Researcher: How does a nanobody grip a surface where hydrophobic side chains lie among charged and polar ones, spread over strands and loops? Covering the greasy parts can also strip water from groups that then need new partners. The target is small ribosomal subunit protein uS17 from Acidithiobacillus ferrooxidans.

Target sequence: MTEAKNPRSLVGTVVSNLMDKSIVVNVERRIQHPLYKKYIRRSKKFHAHDAENICHIGDIVKIEECRPLSKTKSWRLVSVLAEGVIEGDNA

Starting nanobody: QLQLVESGGGLVQAGGSLRLSCTASGSTYGMGWFRQGPGKEREFVAYIRSDGGPTYYADSVKGRFTISRDNAKNTLYLQMNSLKSEDTAVYYCAALTKSEPYYLVWGKGTRVTVSS

Modeller: Every structure here is computed, and each effect on binding comes from a calculation rather than an experiment. Numbering runs sequentially along each chain, without an antibody scheme. Replacements are always in the binder, and each design is made from and compared with the best so far, called the reference.

Researcher: What do Asp51Glu, Leu96Gly and Tyr103Gly do together?

Modeller: They are predicted to be very harmful. In the starting design, Leu96 and Tyr103 of the binder's CDR3 loop rest against target Thr13 and Glu28 respectively, while Asp51 has no stable contact. Glycine removes both side chains and may loosen the loop, but no reliable pose emerges, and the blame cannot be apportioned.

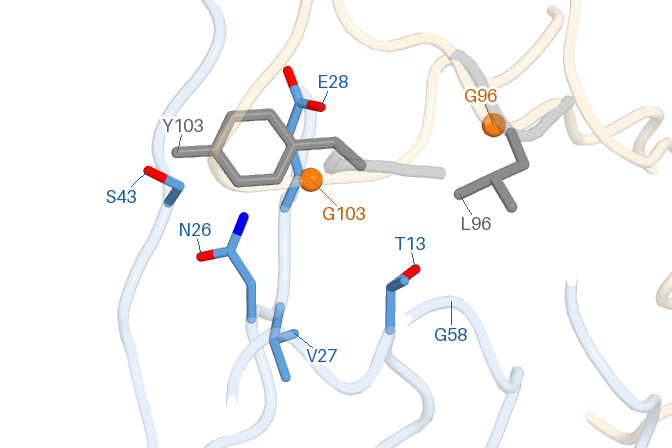
Tyr103Gly and Leu96Gly laid onto the reference pose, with old side chains gray, new ones orange, and target residues including Thr13 and Glu28 blue. Here and below, any dashes link polar atoms that lie close in one sampled model; the description keeps to bonds found in a majority of the models.

Researcher: And Asp51Ser, Tyr102Arg and Leu104Asp?

Modeller: The modelled interface deteriorates, and the binder's placement becomes uncertain. In the reference, Tyr102 only grazes the target, whereas Leu104 lies against target Ile60. A carboxylate beside that hydrophobic side chain could be costly, though this design does not isolate it.

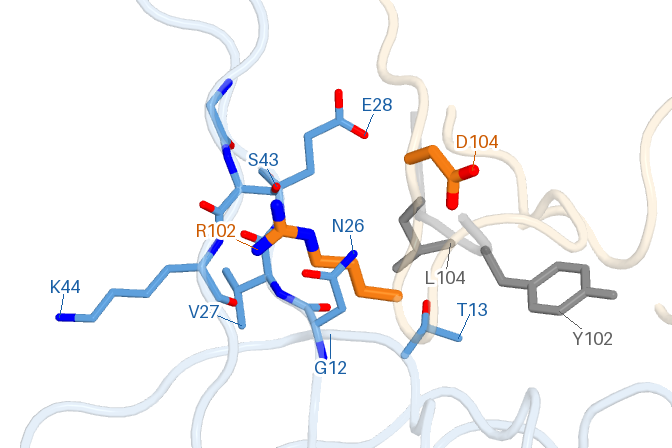
Tyr102Arg and Leu104Asp laid onto the reference pose, near target Thr13, Asn26 and Glu28.

Researcher: What about Tyr47Trp, at the edge of CDR2?

Modeller: It is predicted to be harmless, but brings no gain. Either ring sits against target Ile60 and Ala82, suggesting that this patch has room for a larger aromatic group. The reference keeps tyrosine.

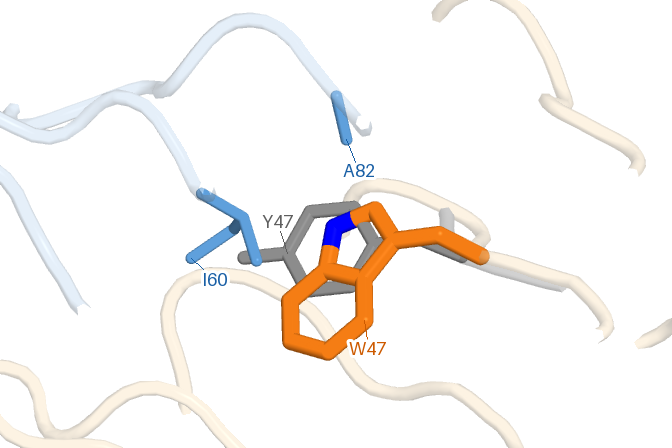
Tyr47Trp beside target Ile60 and Ala82.

Researcher: How does Tyr102Leu, in CDR3, fare?

Modeller: The modelled interface improves, and this design becomes the reference. Tyrosine merely brushes target Thr13, Val15 and Asn26; leucine settles against Thr13, with a backbone hydrogen bond to Asn26. The smaller side chain may let the loop seat more closely. Elsewhere, binder Tyr47 gains packing and a hydrogen bond at the backbone of target Gly84, and binder Trp106 gains packing against target Glu28.

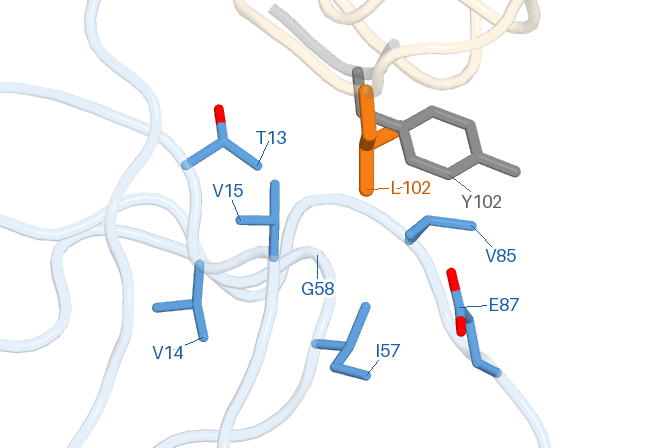
Tyr102Leu with nearby target residues, including Thr13 and Val15.

Researcher: With Leu102 in place, what does Tyr47Gln do?

Modeller: It is predicted to be very harmful, leaving no dependable pose. Tyrosine covers target Ile60, Ala82 and Gly84 and hydrogen-bonds to the Gly84 backbone. Glutamine can form hydrogen bonds too, but probably cannot replace the ring's broad packing surface.

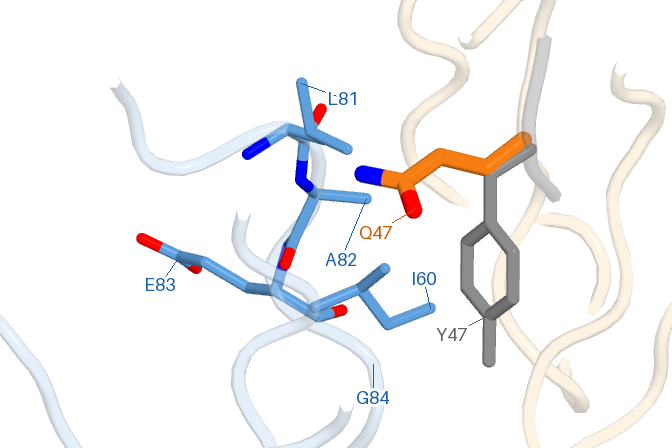
Tyr47Gln laid onto the reference pose, by target Ile60, Ala82 and Gly84.

Researcher: And Leu96Asn?

Modeller: The modelled interface deteriorates sharply. Leucine touches target Thr13, Gly84 and Val85, spanning a strand and a loop. Asparagine is similar in size but polar, and gives no trustworthy pose, so hydrophobic character seems to matter here.

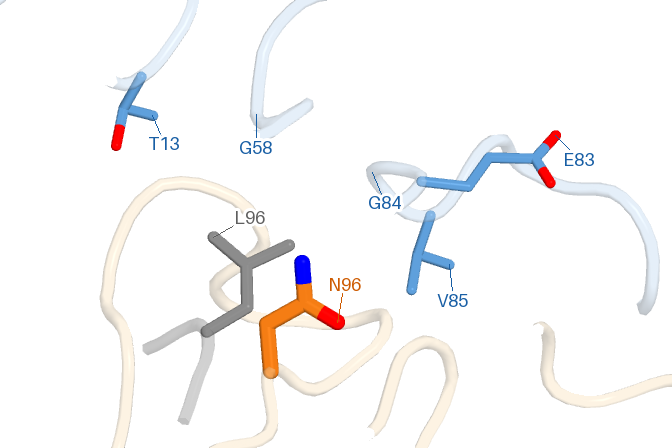
Leu96Asn among target Thr13, Gly84 and Val85.

Researcher: What happens with Asp51Arg, in CDR2?

Modeller: This replacement is predicted to be helpful and is carried forward. Aspartate scarcely reaches target Ile86, and arginine has no lasting contact, so the benefit looks indirect. Binder Arg49 gains packing with target Glu83 and a salt bridge to Asp89, and binder Tyr56 gains a hydrogen bond to Glu83, although binder Trp106 loses a backbone hydrogen bond to target Arg41. Removing a negative charge near this acidic stretch may account for the gain.

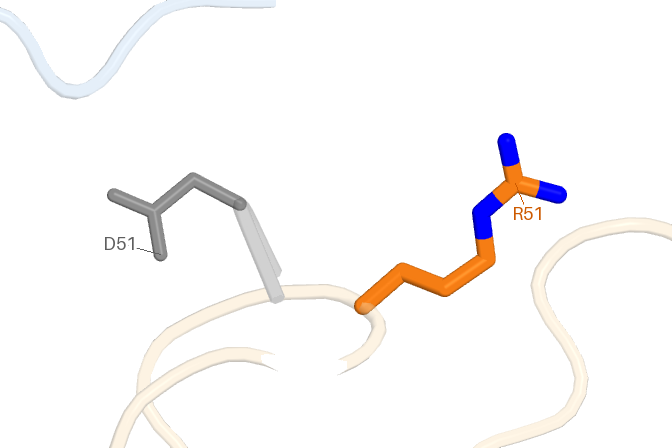
Asp51Arg with the old binder laid onto the new pose, and no target residue close enough to draw.

Researcher: What about nearby Arg49Leu?

Modeller: The prediction is that it is very harmful. Arginine lies along target Glu83, Gly84 and Ile86 and forms salt bridges with Glu83 and Asp89. Leucine offers hydrophobic bulk but cannot pair with either acid, which may be why the binder finds no convincing position.

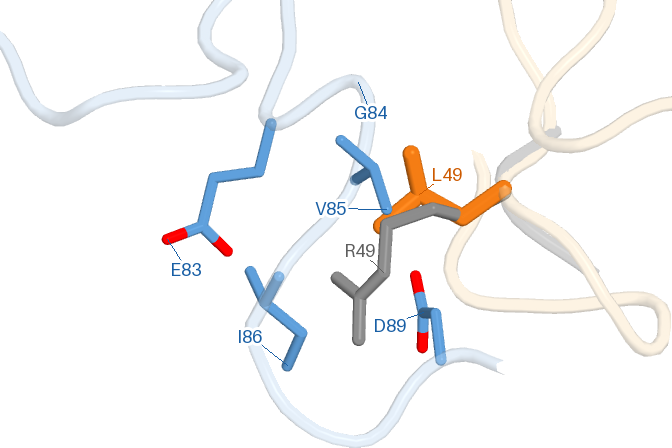
Arg49Leu laid onto the reference pose, near target Glu83, Ile86 and Asp89.

Researcher: Does Pro101His change anything?

Modeller: The modelled interface holds about level, so proline stays. This CDR3 proline lightly touches target Asn26 and Ser43. With histidine there is a backbone hydrogen bond to Asn26, but binder Tyr103 stops packing against that residue, and the two effects may cancel.

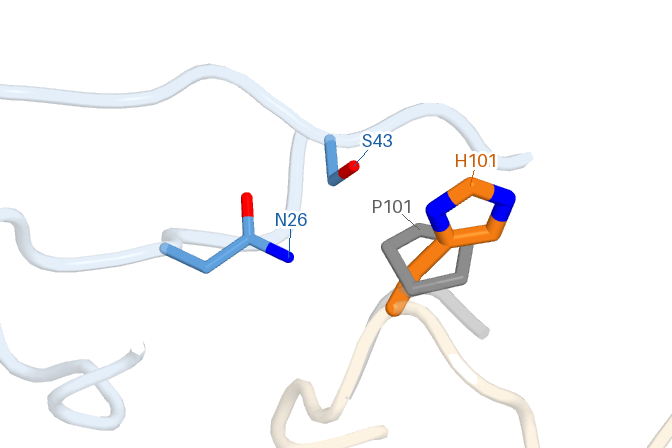
Pro101His beside target Asn26 and Ser43.

Researcher: And Tyr29Leu, in CDR1?

Modeller: That is predicted to be harmful. Tyrosine reaches target Val85 and Asp89, while leucine keeps only Val85. Other contacts shift both ways, with binder Glu41 losing its salt bridge to target Lys62, so shorter reach may be only part of the cause.

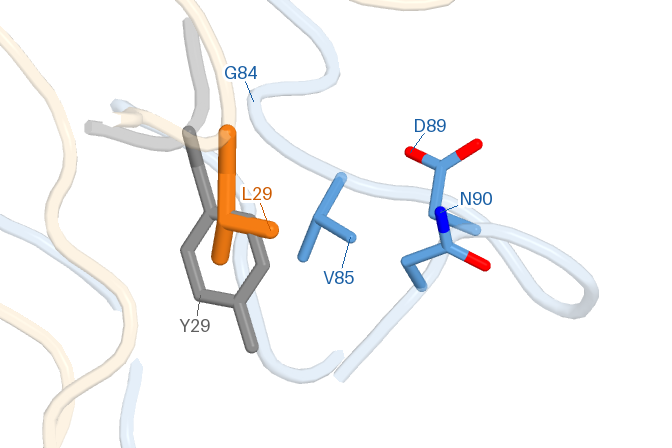
Tyr29Leu near target Val85 and Asp89.

Researcher: How does Tyr47Ile compare with the reference?

Modeller: The modelled interface deteriorates greatly, with no reliable pose. Isoleucine is hydrophobic, but has neither a flat ring to spread over target Ile60 and Ala82 nor a hydroxyl for the Gly84 backbone. Taken with tryptophan and glutamine, this suggests that the position needs an aromatic ring.

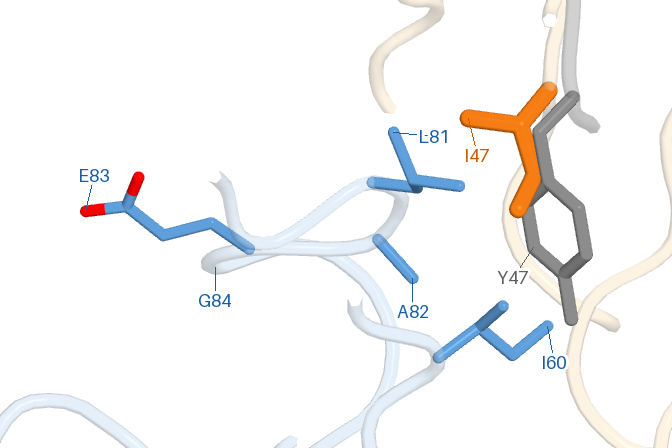
Tyr47Ile with target Ile60, Ala82 and Gly84.

Researcher: What of Val105Asp, at the end of CDR3?

Modeller: It is predicted to be harmless, without enough benefit to displace the reference. Valine's packing against target Arg41 gives way to a salt bridge, but the new charge also sits near target Glu28. That repulsion, and losses such as binder Glu41's salt bridge to target Lys62, may offset the new pairing.

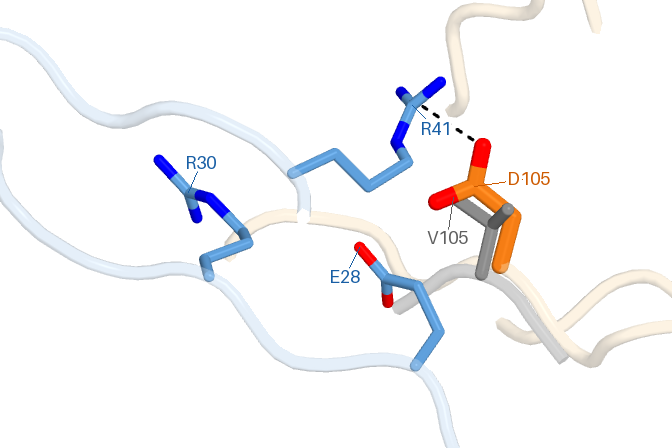
Val105Asp near target Glu28, Arg30 and Arg41.

Researcher: And Tyr103Pro?

Modeller: Here the modelled interface deteriorates severely. Tyrosine contacts target Asn26, Glu28, Arg41 and Ser43; proline retains just Glu28. Its loop neighbours gain contacts, but binder Tyr47 lets go of target Gly84, and binder Leu96 of target Val85. Proline's constrained backbone may shift how the binder sits, beyond the loss of the aromatic ring.

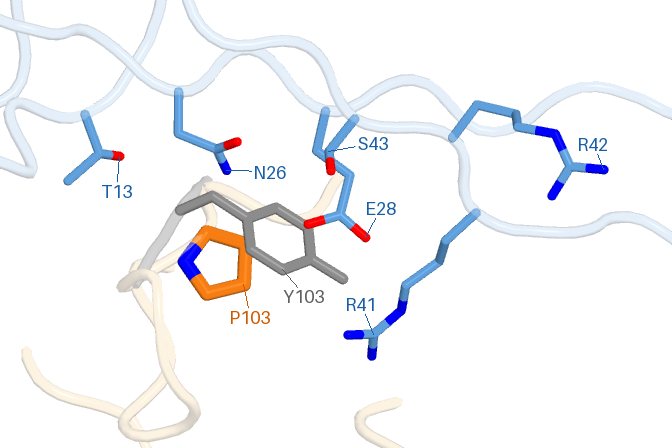
Tyr103Pro with target Asn26, Glu28, Arg41 and Ser43.

Researcher: What does Arg49Ala do?

Modeller: It is predicted to be harmful. Alanine only skims target Val85, the salt bridges to target Glu83 and Asp89 vanish, and binder Tyr47 loses its hold on target Gly84. Since both small and large nonpolar replacements do poorly, arginine's charge and reach probably matter.

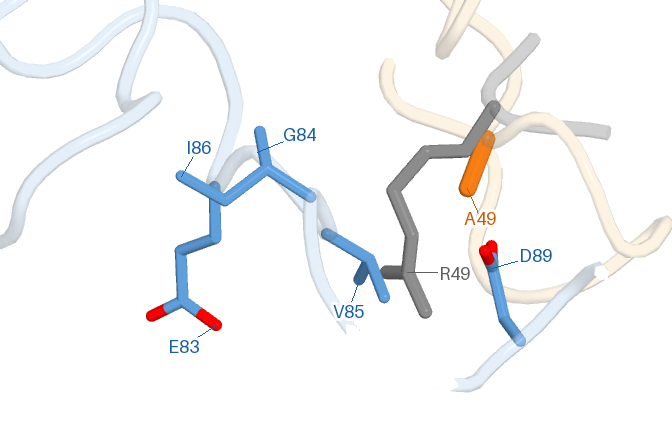
Arg49Ala near target Glu83, Val85 and Asp89.

Researcher: How about Leu104Ala?

Modeller: The modelled interface deteriorates drastically, and no pose is dependable. Alanine is probably too short to maintain leucine's hydrophobic contact with target Ile60.

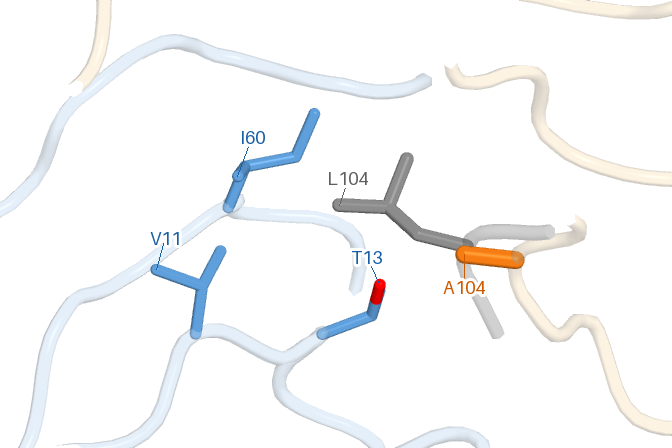
Leu104Ala laid onto the reference pose, by target Val11, Thr13 and Ile60.

Researcher: And Leu104Phe?

Modeller: This too is predicted to be very harmful. Phenylalanine still meets target Ile60, but binder Leu2, Phe34 and Glu41 lose interactions with target Arg41, Leu81 and Lys62 respectively. The ring may wedge the surfaces apart, implying a space suited to leucine's size and shape.

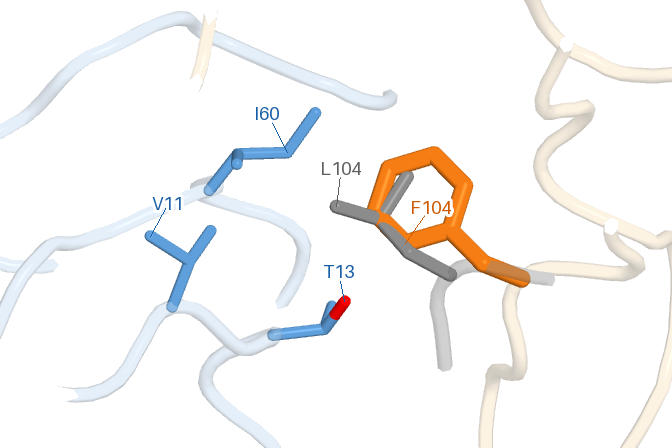
Leu104Phe beside target Val11, Thr13 and Ile60.

Researcher: What follows from combining Arg51Tyr, Pro54Thr and Tyr103Thr?

Modeller: The modelled interface improves, and all three enter the reference. Unlike the arginine, Tyr51 rests against target Asp89. Thr103 trades tyrosine's broad packing for a hydrogen bond to target Asn26, while position 54 has no stable contact before or after. Among other shifts, binder Lys98 gains a hydrogen bond to target Asn90, and binder Trp106 loses its backbone bond to target Arg30. No single replacement can take the credit.

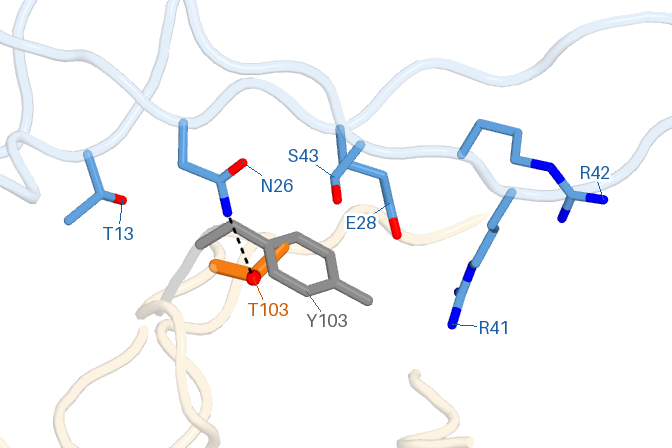
Tyr103Thr with target residues including Asn26 and Glu28.

Researcher: On that background, what does Leu102Asn do?

Modeller: It is predicted to be very harmful, leaving the binder without a credible pose. Asparagine could in principle keep leucine's backbone hydrogen bond to target Asn26, so the likelier cost is losing nonpolar packing against target Thr13.

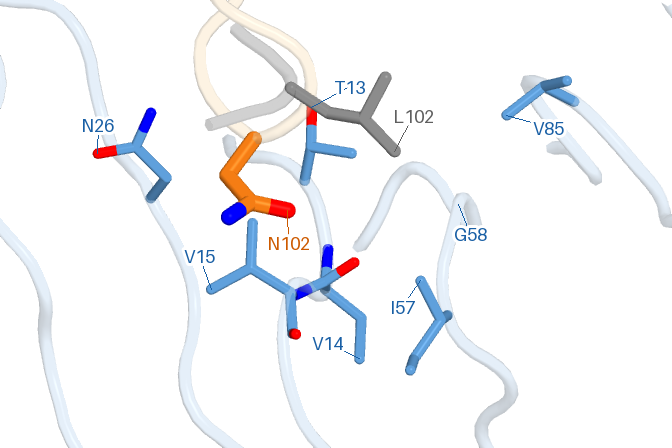
Leu102Asn laid onto the reference pose, near target Thr13, Val15 and Asn26.

Researcher: And Tyr29Gln, Arg49Asn and Leu102Asn together?

Modeller: The modelled interface deteriorates steeply, again with no reliable placement. At stake are binder Tyr29's packing with target Val85, Arg49's salt bridges to target Glu83 and Asp89, and Leu102's contact with target Thr13. Leu102Asn alone is already very damaging, so the share of the others is unknown.

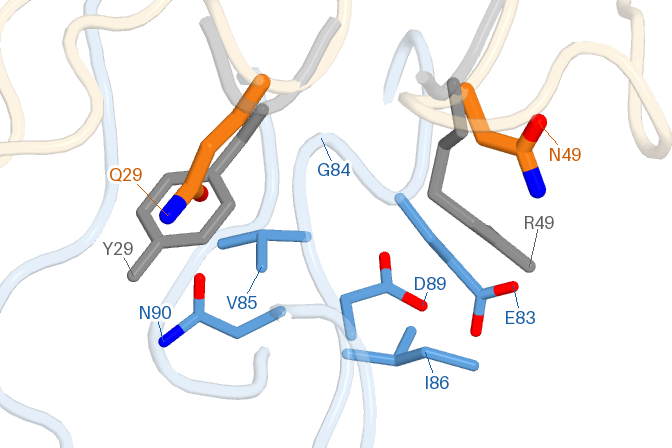
Arg49Asn and Tyr29Gln laid onto the reference pose, near target Glu83, Val85 and Asp89.

Researcher: Which design is best overall?

Modeller: The one that differs from the start by Asp51Tyr, Pro54Thr, Tyr102Leu and Tyr103Thr. Its interface is confidently modelled and predicted to be far better than the starting one.

Final sequence: QLQLVESGGGLVQAGGSLRLSCTASGSTYGMGWFRQGPGKEREFVAYIRSYGGTTYYADSVKGRFTISRDNAKNTLYLQMNSLKSEDTAVYYCAALTKSEPLTLVWGKGTRVTVSS

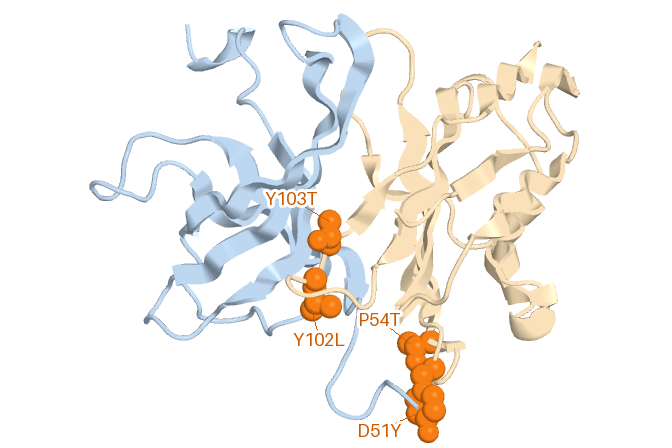
The whole final complex, with the target pale blue, the binder pale orange, and side chains that differ from the start as orange spheres.

Researcher: So what does this target want from a binder?

Modeller: The predictions favor a closely fitted hydrophobic centre: an aromatic ring at binder position 47 over target Ile60 and Ala82, leucines at 96 and 102 around target Thr13, and leucine at 104 against Ile60. Alongside these, they favor binder Arg49 pairing with target Glu83 and Asp89, and binder Tyr29 on target Val85. Arginine does better than aspartate at binder position 51, while Tyr51 and Thr103 are supported only in combination with Thr54. Binder Phe34, Glu41, Phe44, Tyr56 and Trp106 also make contacts, though no replacement tests them.

Binder positions 101 and 105 appear more tolerant. The predictions disfavor polar replacements for the three leucines, shrinking or enlarging Leu104, losing the ring at 47 or 29, neutralizing Arg49, and putting proline at 103.